Designing a minibinder against a Streptomyces SAM-dependent methyltransferase

The target is a SAM-dependent methyltransferase from an unclassified Streptomyces, possibly one domain of it.

Target sequence: MLHPEGKLIISTSHPTADWAMDGGSYFAEKFVEDQWSCGMLSKFWRQPLEAWFSEFWKAGFMVERLTETRPVRAMEDTHPEEYETLSREPGFIAFRLAVRRDGKE

Starting binder: GDDDEEEEFLERARLRLRQQLAAVSELIDDDDDSDYIIIIKMKFPKSYIPVPPPDGDYDYRASPDDNGNLVIVLTRR

Predicted structure:
């Protein structure tokens, strides 16, 4: 129930992080299964950045702003190698979306 | 054992959520009247992770999606 004046923010894993985990082509669009140590499976859709923009546009949105995450400082103390990697390679992305107003009737 | 492994998993999940919340916070204008719907999709098993809501007037929900990933929805009025 997003009003025309409202904003939708979506955050997900970064397309390059999904690519690094899965391998193959950055441009692949597919489900990837990830098995956790507890034996449970998760399944997520990976796709390149342009596919995210295309989906938002088709849904009637435009991307107003975008951020790519850096690690939180607390991680440096507890997980220093991961902190260093995420300082160079973004793990997550966030999009701010607004309902598109293209001036058409 | 298994308890130690689960606790490390939960700690990593909390840190990742804090990263996503920090990025989301950069996209919110505090002096803006707009309604915000914020969707955070995390690649975790369908078990829920207790997470305090961010400061402010947000409704908070957390649930698994059809693929078993944790989805957190925050709504500001």
């Amino acid at each position: 129930m997003l009003h025309p004046e409202g904003k939708l923010i979506i955050s997900t894993s970064h397309p390059t992080a999904d690519w690094a985990m899965d391998g193959g082509s950055y441009f692949a669009e597919k489900f990837v299964e990830d098995q956790w140590s507890c034996g449970m499976l998760s399944k997520f859709w990976r796709q390149p950045l342009e596919a995210w923009f295309s989906e938002f546009w088709k849904a009637g949105f435009m991307v107003e702003r975008l951020t790519e995450t850096r690690p939180v400082r607390a991680m440096e103390d507890t997980h220093p190698e991961e902190y260093e990697t995420l300082s160079r390679e973004p793990g997550f992305i966030a999009f701010r979306l607004a309902v598109r107003r293209d001036g058409k009737e | 054992g298994d308890d130690d492994e689960e606790e490390e998993f939960l700690e990593r999940a909390r840190l990742r959520l804090r990263q996503q919340l920090a990025a989301v916070s950069e996209l919110i204008d505090d002096d803006d009247d707009s309604d915000y719907i914020i969707i955070i999709k995390m690649k975790f098993p369908k078990s829920y992770i207790p997470v305090p809501p961010p400061d402010g007037d947000y409704d908070y929900r957390a649930s698994p999606d059809d693929n078993g990933n944790l989805v957190i929805v925050l709504t500001r009025r």

All structures and binding outcomes here are computed predictions, not experimental measurements.

Problem: How does K41I, in the binder's first strand, compare with the starting design?

Solution: Predicted binding is about the same. Ile41 adds contact with target Thr12 and keeps the backbone hydrogen bond to Ser11, which needs no particular side chain. The starting design remains the running best.

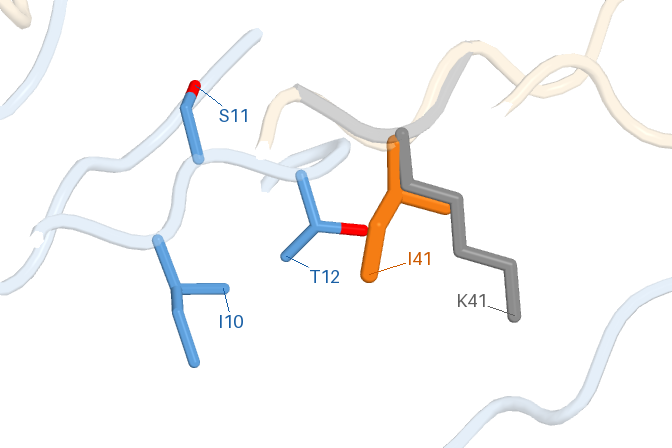
K41I near target Ile10, Ser11 and Thr12, with the old side chain gray, the new one orange and the target blue. In every panel, a dashed line is a polar contact in that particular model; the text follows the consensus of the predictions, so the two can differ.

Problem: What does Q19N do in the binder's first helix?

Solution: This variant is predicted to bind more tightly and becomes the running best. Gln19 lies against target Pro71, Val72 and Phe92. Asn19 keeps Pro71, leaves Phe92 and hydrogen-bonds to the Val72 backbone. The shorter amide may let the helix settle closer, since binder Leu15, Arg18 and Ala23 now reach target His79, Val72 and Thr69, respectively.

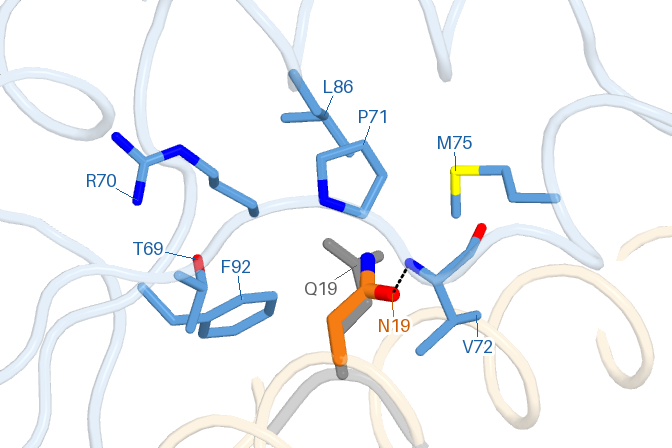
Q19N beside target Pro71, Val72 and Phe92.

Problem: What follows from A23L and L27M in the helix, with I37L and I38S in the first strand?

Solution: The variant is predicted to bind far more weakly and is discarded. Position 23 loses its backbone hydrogen bond to target Thr67, Met27 loses target Leu66 and Thr67, and Leu37 loses target Leu2. Small, polar Ser38 only grazes target Ile9. Poorer hydrophobic packing is plausible, but no substitution can be singled out.

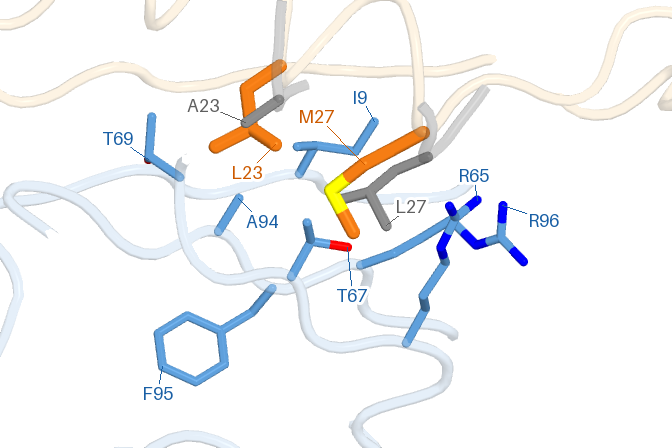
L27M and A23L among target Ile9, Thr67, Thr69 and Ala94.

Problem: How do the strand substitutions Y36W, I39M, I40H and N69H fare?

Solution: Together they are predicted to bind much more weakly, so none is kept. Trp36 adds target Arg96, His40 bonds to target Ser11, and Met39 trades target Leu8 for Ile10. However, binder positions 67 and 69 lose their hydrogen bonds to the target Lys43 backbone, and binder Ala23 loses its bond to target Thr67. These anchors may outweigh the gains.

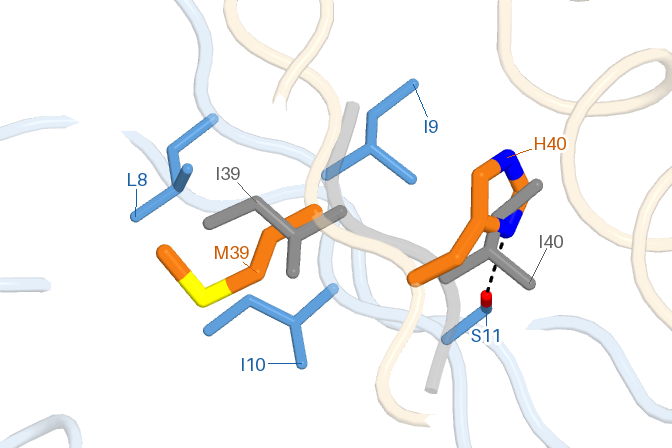
I39M and I40H along target Leu8 through Ser11.

Problem: What about L15F, R18M and L27I in the helix, plus I39M?

Solution: The design is predicted to bind more weakly, leaving the running best in place. Phe15 adds target Val72, which Met18 still touches. Ile27 loses target Leu66, Met39 loses target Leu8, and the bond from binder Ala23 to target Thr67 disappears. Shape may matter here as much as hydrophobicity.

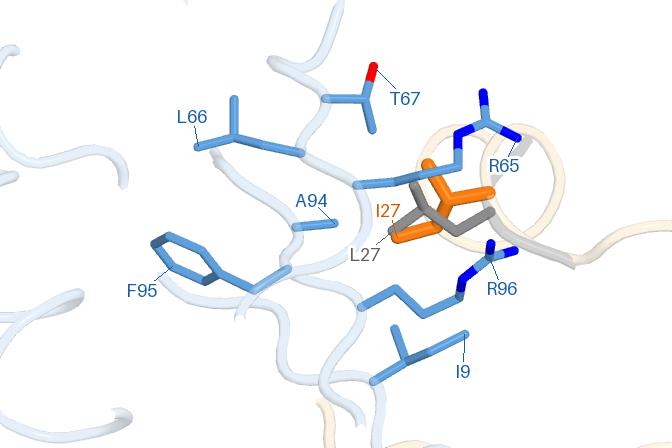
L27I amid target Ile9, Arg65, Leu66 and Phe95.

Problem: Does K43R, in a binder loop, change anything?

Solution: Predicted binding holds steady, and the substitution is not adopted. Both positive side chains form a salt bridge with target Asp18 and touch target Phe44. Arginine exchanges a hydrogen bond to target Ser13 for contact with Met21, apparently an even trade.

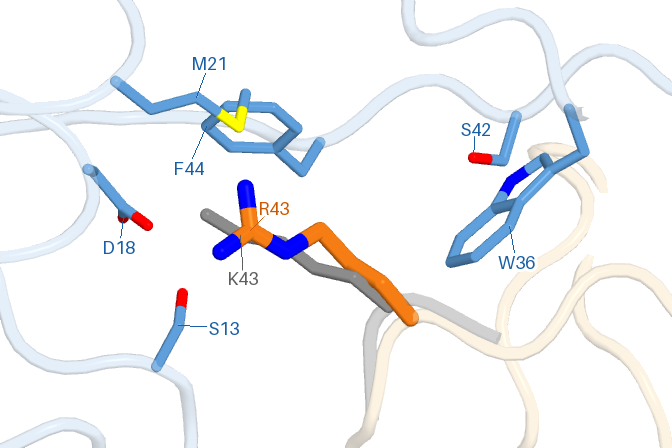
K43R near target Ser13, Asp18, Met21 and Phe44.

Problem: What happens when K43R comes with F9I, D30E and Y36M?

Solution: The combination is predicted to bind more tightly, and all four substitutions enter the running best. Ile9 in the helix gives up target Trp36, loop position 30 stays without lasting target contact, and Met36 keeps target Lys7 and Ile9. Nearby, binder Ile28 reaches target Ile9, and binder Asp32 forms a salt bridge with target Arg96. A better-seated loop may explain the gain, which K43R alone does not deliver.

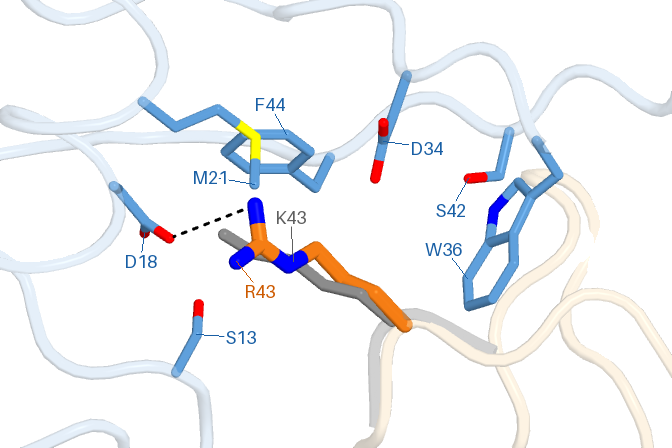
K43R with target Asp18, Met21 and Phe44.

Problem: How does the binder respond to N19Y, A23T, R43F and G68A?

Solution: It is predicted to bind far more weakly, and the variant is dropped. Bulky Tyr19 touches more of the target but swaps the Val72 backbone bond for one to Thr69. Thr23 loses the bond to target Thr67, and uncharged Phe43 cannot pair with target Asp18. Position 68, in the third strand, remains peripheral. The lost polar contacts are plausible causes.

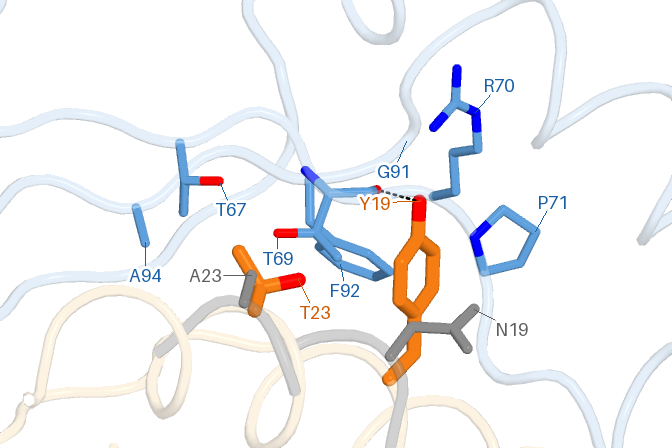
N19Y and A23T near target Thr67, Thr69, Pro71 and Phe92.

Problem: What is the effect of L15R in the helix?

Solution: It is predicted to bind comparably, so Leu15 stays. Arg15 leaves target Ala74, hydrogen-bonds to His79 and forms a salt bridge with Glu82. Binder Glu8 and Arg12 lose their contacts with that pair, so the new arginine seems merely to take over their role.

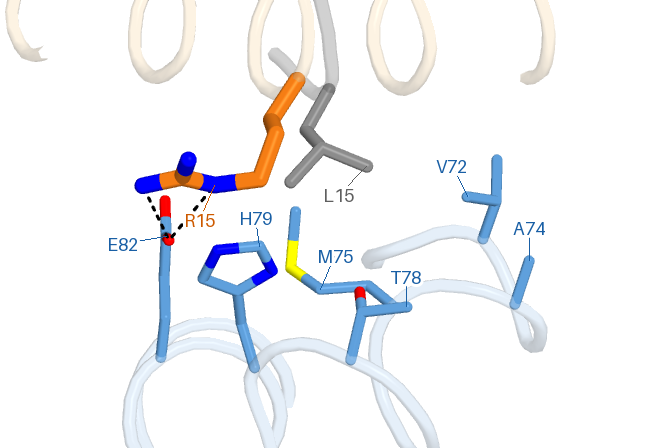
L15R beside target Ala74, Met75, His79 and Glu82.

Problem: How does E5D, early in the helix, compare?

Solution: Predicted binding is essentially unchanged, and Glu5 is retained. The charge is conserved, and neither side chain makes lasting contact with the target.

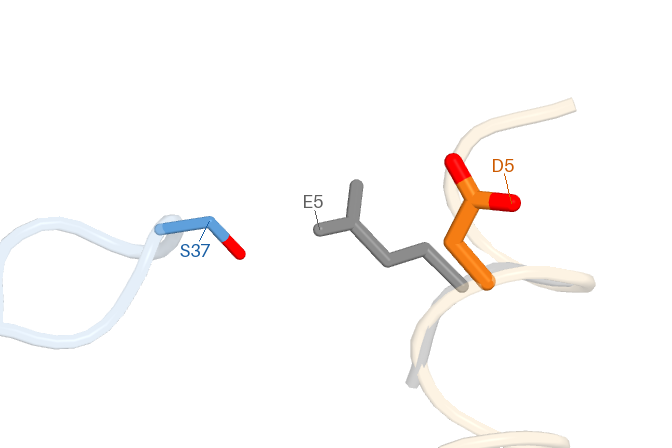
E5D with target Ser37.

Problem: What comes of R12N, M36W, I37A and N69W?

Solution: This set is predicted to bind much more weakly and is not carried forward. Asn12 loses target His79 and holds Glu82 by a hydrogen bond in place of a salt bridge. Ala37 keeps its backbone pairing but no longer reaches target Leu2 or Leu8. Trp36 adds target Arg96, and Trp69 adds target Ser13 and Phe44, but these additions apparently fail to compensate.

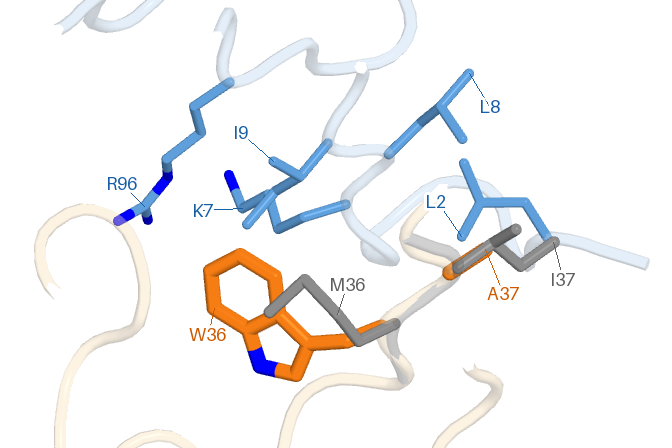
I37A and M36W near target Leu2, Lys7, Leu8 and Arg96.

Problem: How do R16Q in the helix and I37T, I38V and K41T in the first strand perform?

Solution: The variant is predicted to bind about as tightly as the running best, which stands. Gln16 loses the salt bridge to target Glu82 but still touches Phe92. Thr37 keeps target Leu8 while losing Leu2, Val38 keeps target Ile9, and the backbone pairing survives. All three new strand residues are beta-branched, a shape that generally suits sheets.

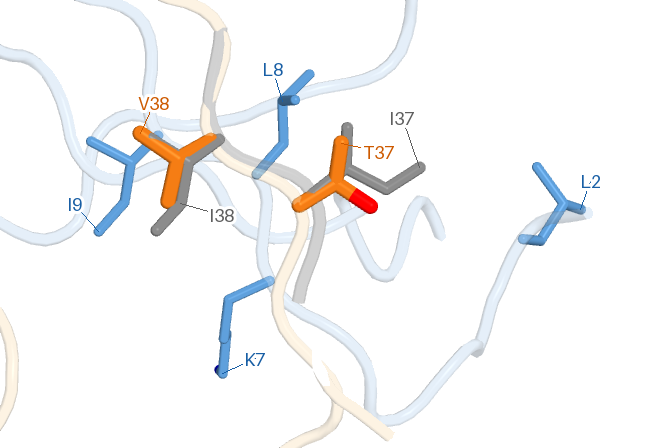
I37T and I38V beside target Leu2, Leu8 and Ile9.

Problem: What results from E8R, V24F and E26Q in the helix, with R43K?

Solution: The binder is predicted to bind more weakly, so these substitutions are set aside. Arg8 loses the hydrogen bond that glutamate makes to target His79, and binder Arg12 leaves that histidine too. Phe24 adds target Ser11, Gln26 rests against target Thr67, and Lys43 keeps the salt bridge to target Asp18. Charge reversal at position 8 or crowding at 24 could be responsible.

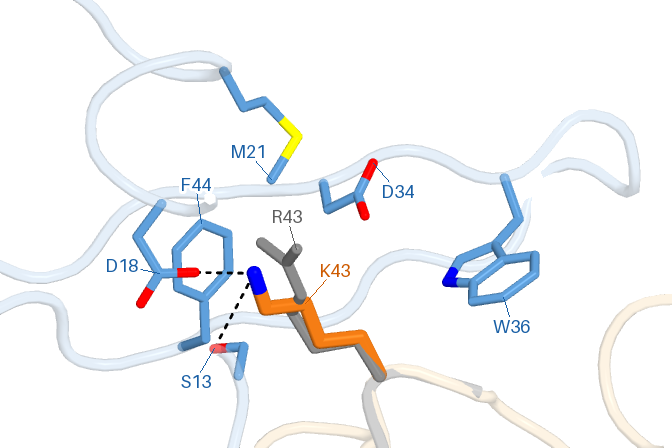
R43K near target Ser13, Asp18 and Met21.

Problem: What does I38V do alone?

Solution: It makes little difference to predicted binding, and Ile38 stays. Valine still lies against target Ile9, so the extra carbon of isoleucine seems dispensable.

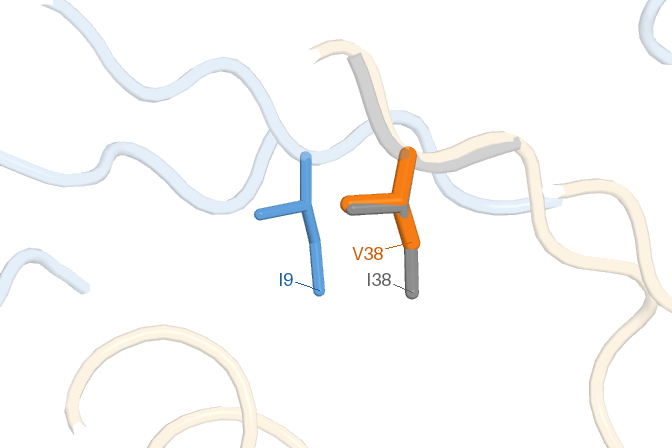
I38V next to target Ile9.

Problem: Where do E8K, R12K, A23V and I38L leave the design?

Solution: It is predicted to bind more weakly, and the running best holds. Lys8 and Lys12 lose target His79, and Lys12 only brushes Glu82. Leu38 keeps target Ile9. Val23 loses the backbone bond to target Thr67, as leucine and threonine do there. This suggests limited room, although position 23 is never changed alone.

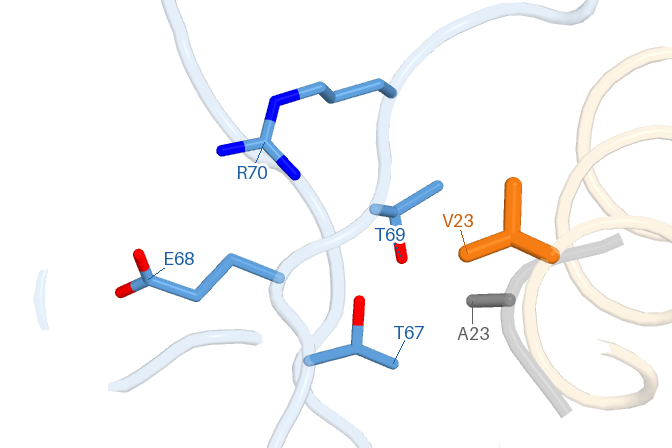
A23V beside target Thr67 and Thr69.

Problem: How does the loop substitution N67L fare?

Solution: Predicted binding stays level, so Asn67 remains. Leucine adds hydrophobic contact with target Phe31 and preserves the backbone bond to target Lys43, which may matter more than the side chain.

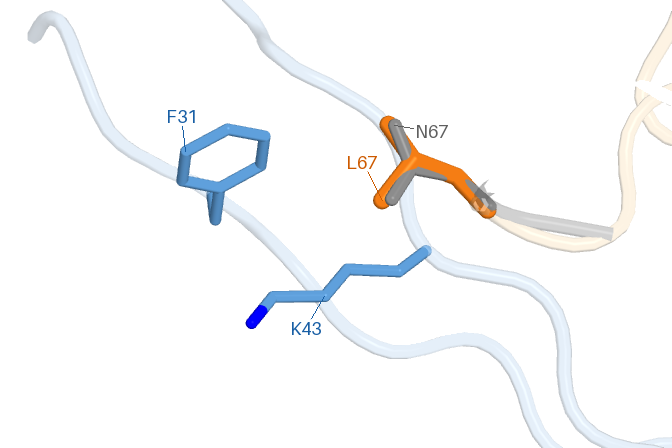
N67L near target Phe31 and Lys43.

Problem: What does R16I do in the helix?

Solution: The variant is predicted to bind about equally well and is not adopted. Like glutamine there, Ile16 keeps target Phe92 and loses the Glu82 salt bridge. That bridge appears expendable, perhaps because binder Arg12 still supplies one.

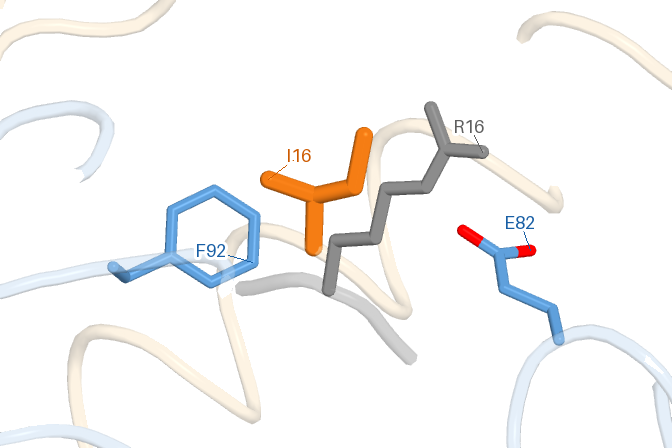
R16I near target Glu82 and Phe92.

The best design overall carries F9I, Q19N, D30E, Y36M and K43R. It is predicted to bind more tightly than the starting design, with a confidently modelled interface.

Final binder: GDDDEEEEILERARLRLRNQLAAVSELIDEDDDSDMIIIIKMRFPKSYIPVPPPDGDYDYRASPDDNGNLVIVLTRR

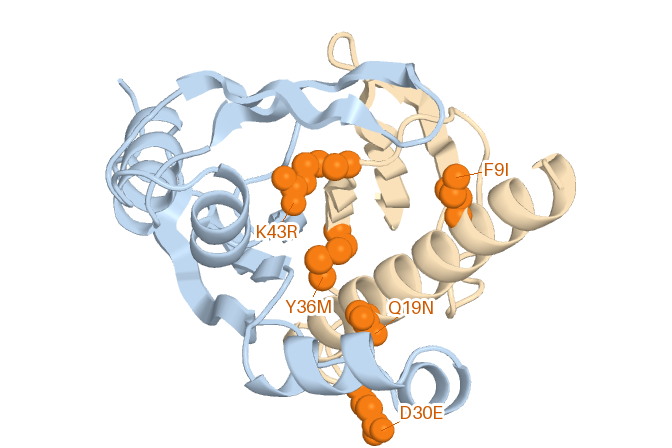
The final complex, with the target pale blue, the binder pale orange and side chains that differ from the start as orange spheres.

The predictions favor a binder strand whose positions 37, 39 and 41 pair through the backbone with target Lys7, Ile9 and Ser11. Beta-branched residues suit this strand, with Ile or Val at 38 covering target Ile9. Binder positions 67 and 69 add bonds to the target Lys43 backbone.

Along the helix, the clearest preference is Asn19, whose short amide meets the target Val72 backbone. Evidence from combined substitutions also favors small Ala23 beside target Thr67, Leu27 in the pocket around target Ile9 and Phe95, and Glu8 and Arg12 facing target His79 and Glu82. In the loops, a positive residue at 43 pairs with target Asp18, and acidic Asp29 and Asp32 meet target Arg65 and Arg96. Binder positions 5, 15, 16, 41 and 67 tolerate the single substitutions tried.

The predictions caution against enlarging position 23, trimming 37 to alanine or 38 to serine, making 8 positive, and putting bulky aromatics at 19, 43 or 69, though each occurs only alongside other changes. Extra contact alone gives little predicted benefit, especially when an existing hydrogen bond is lost.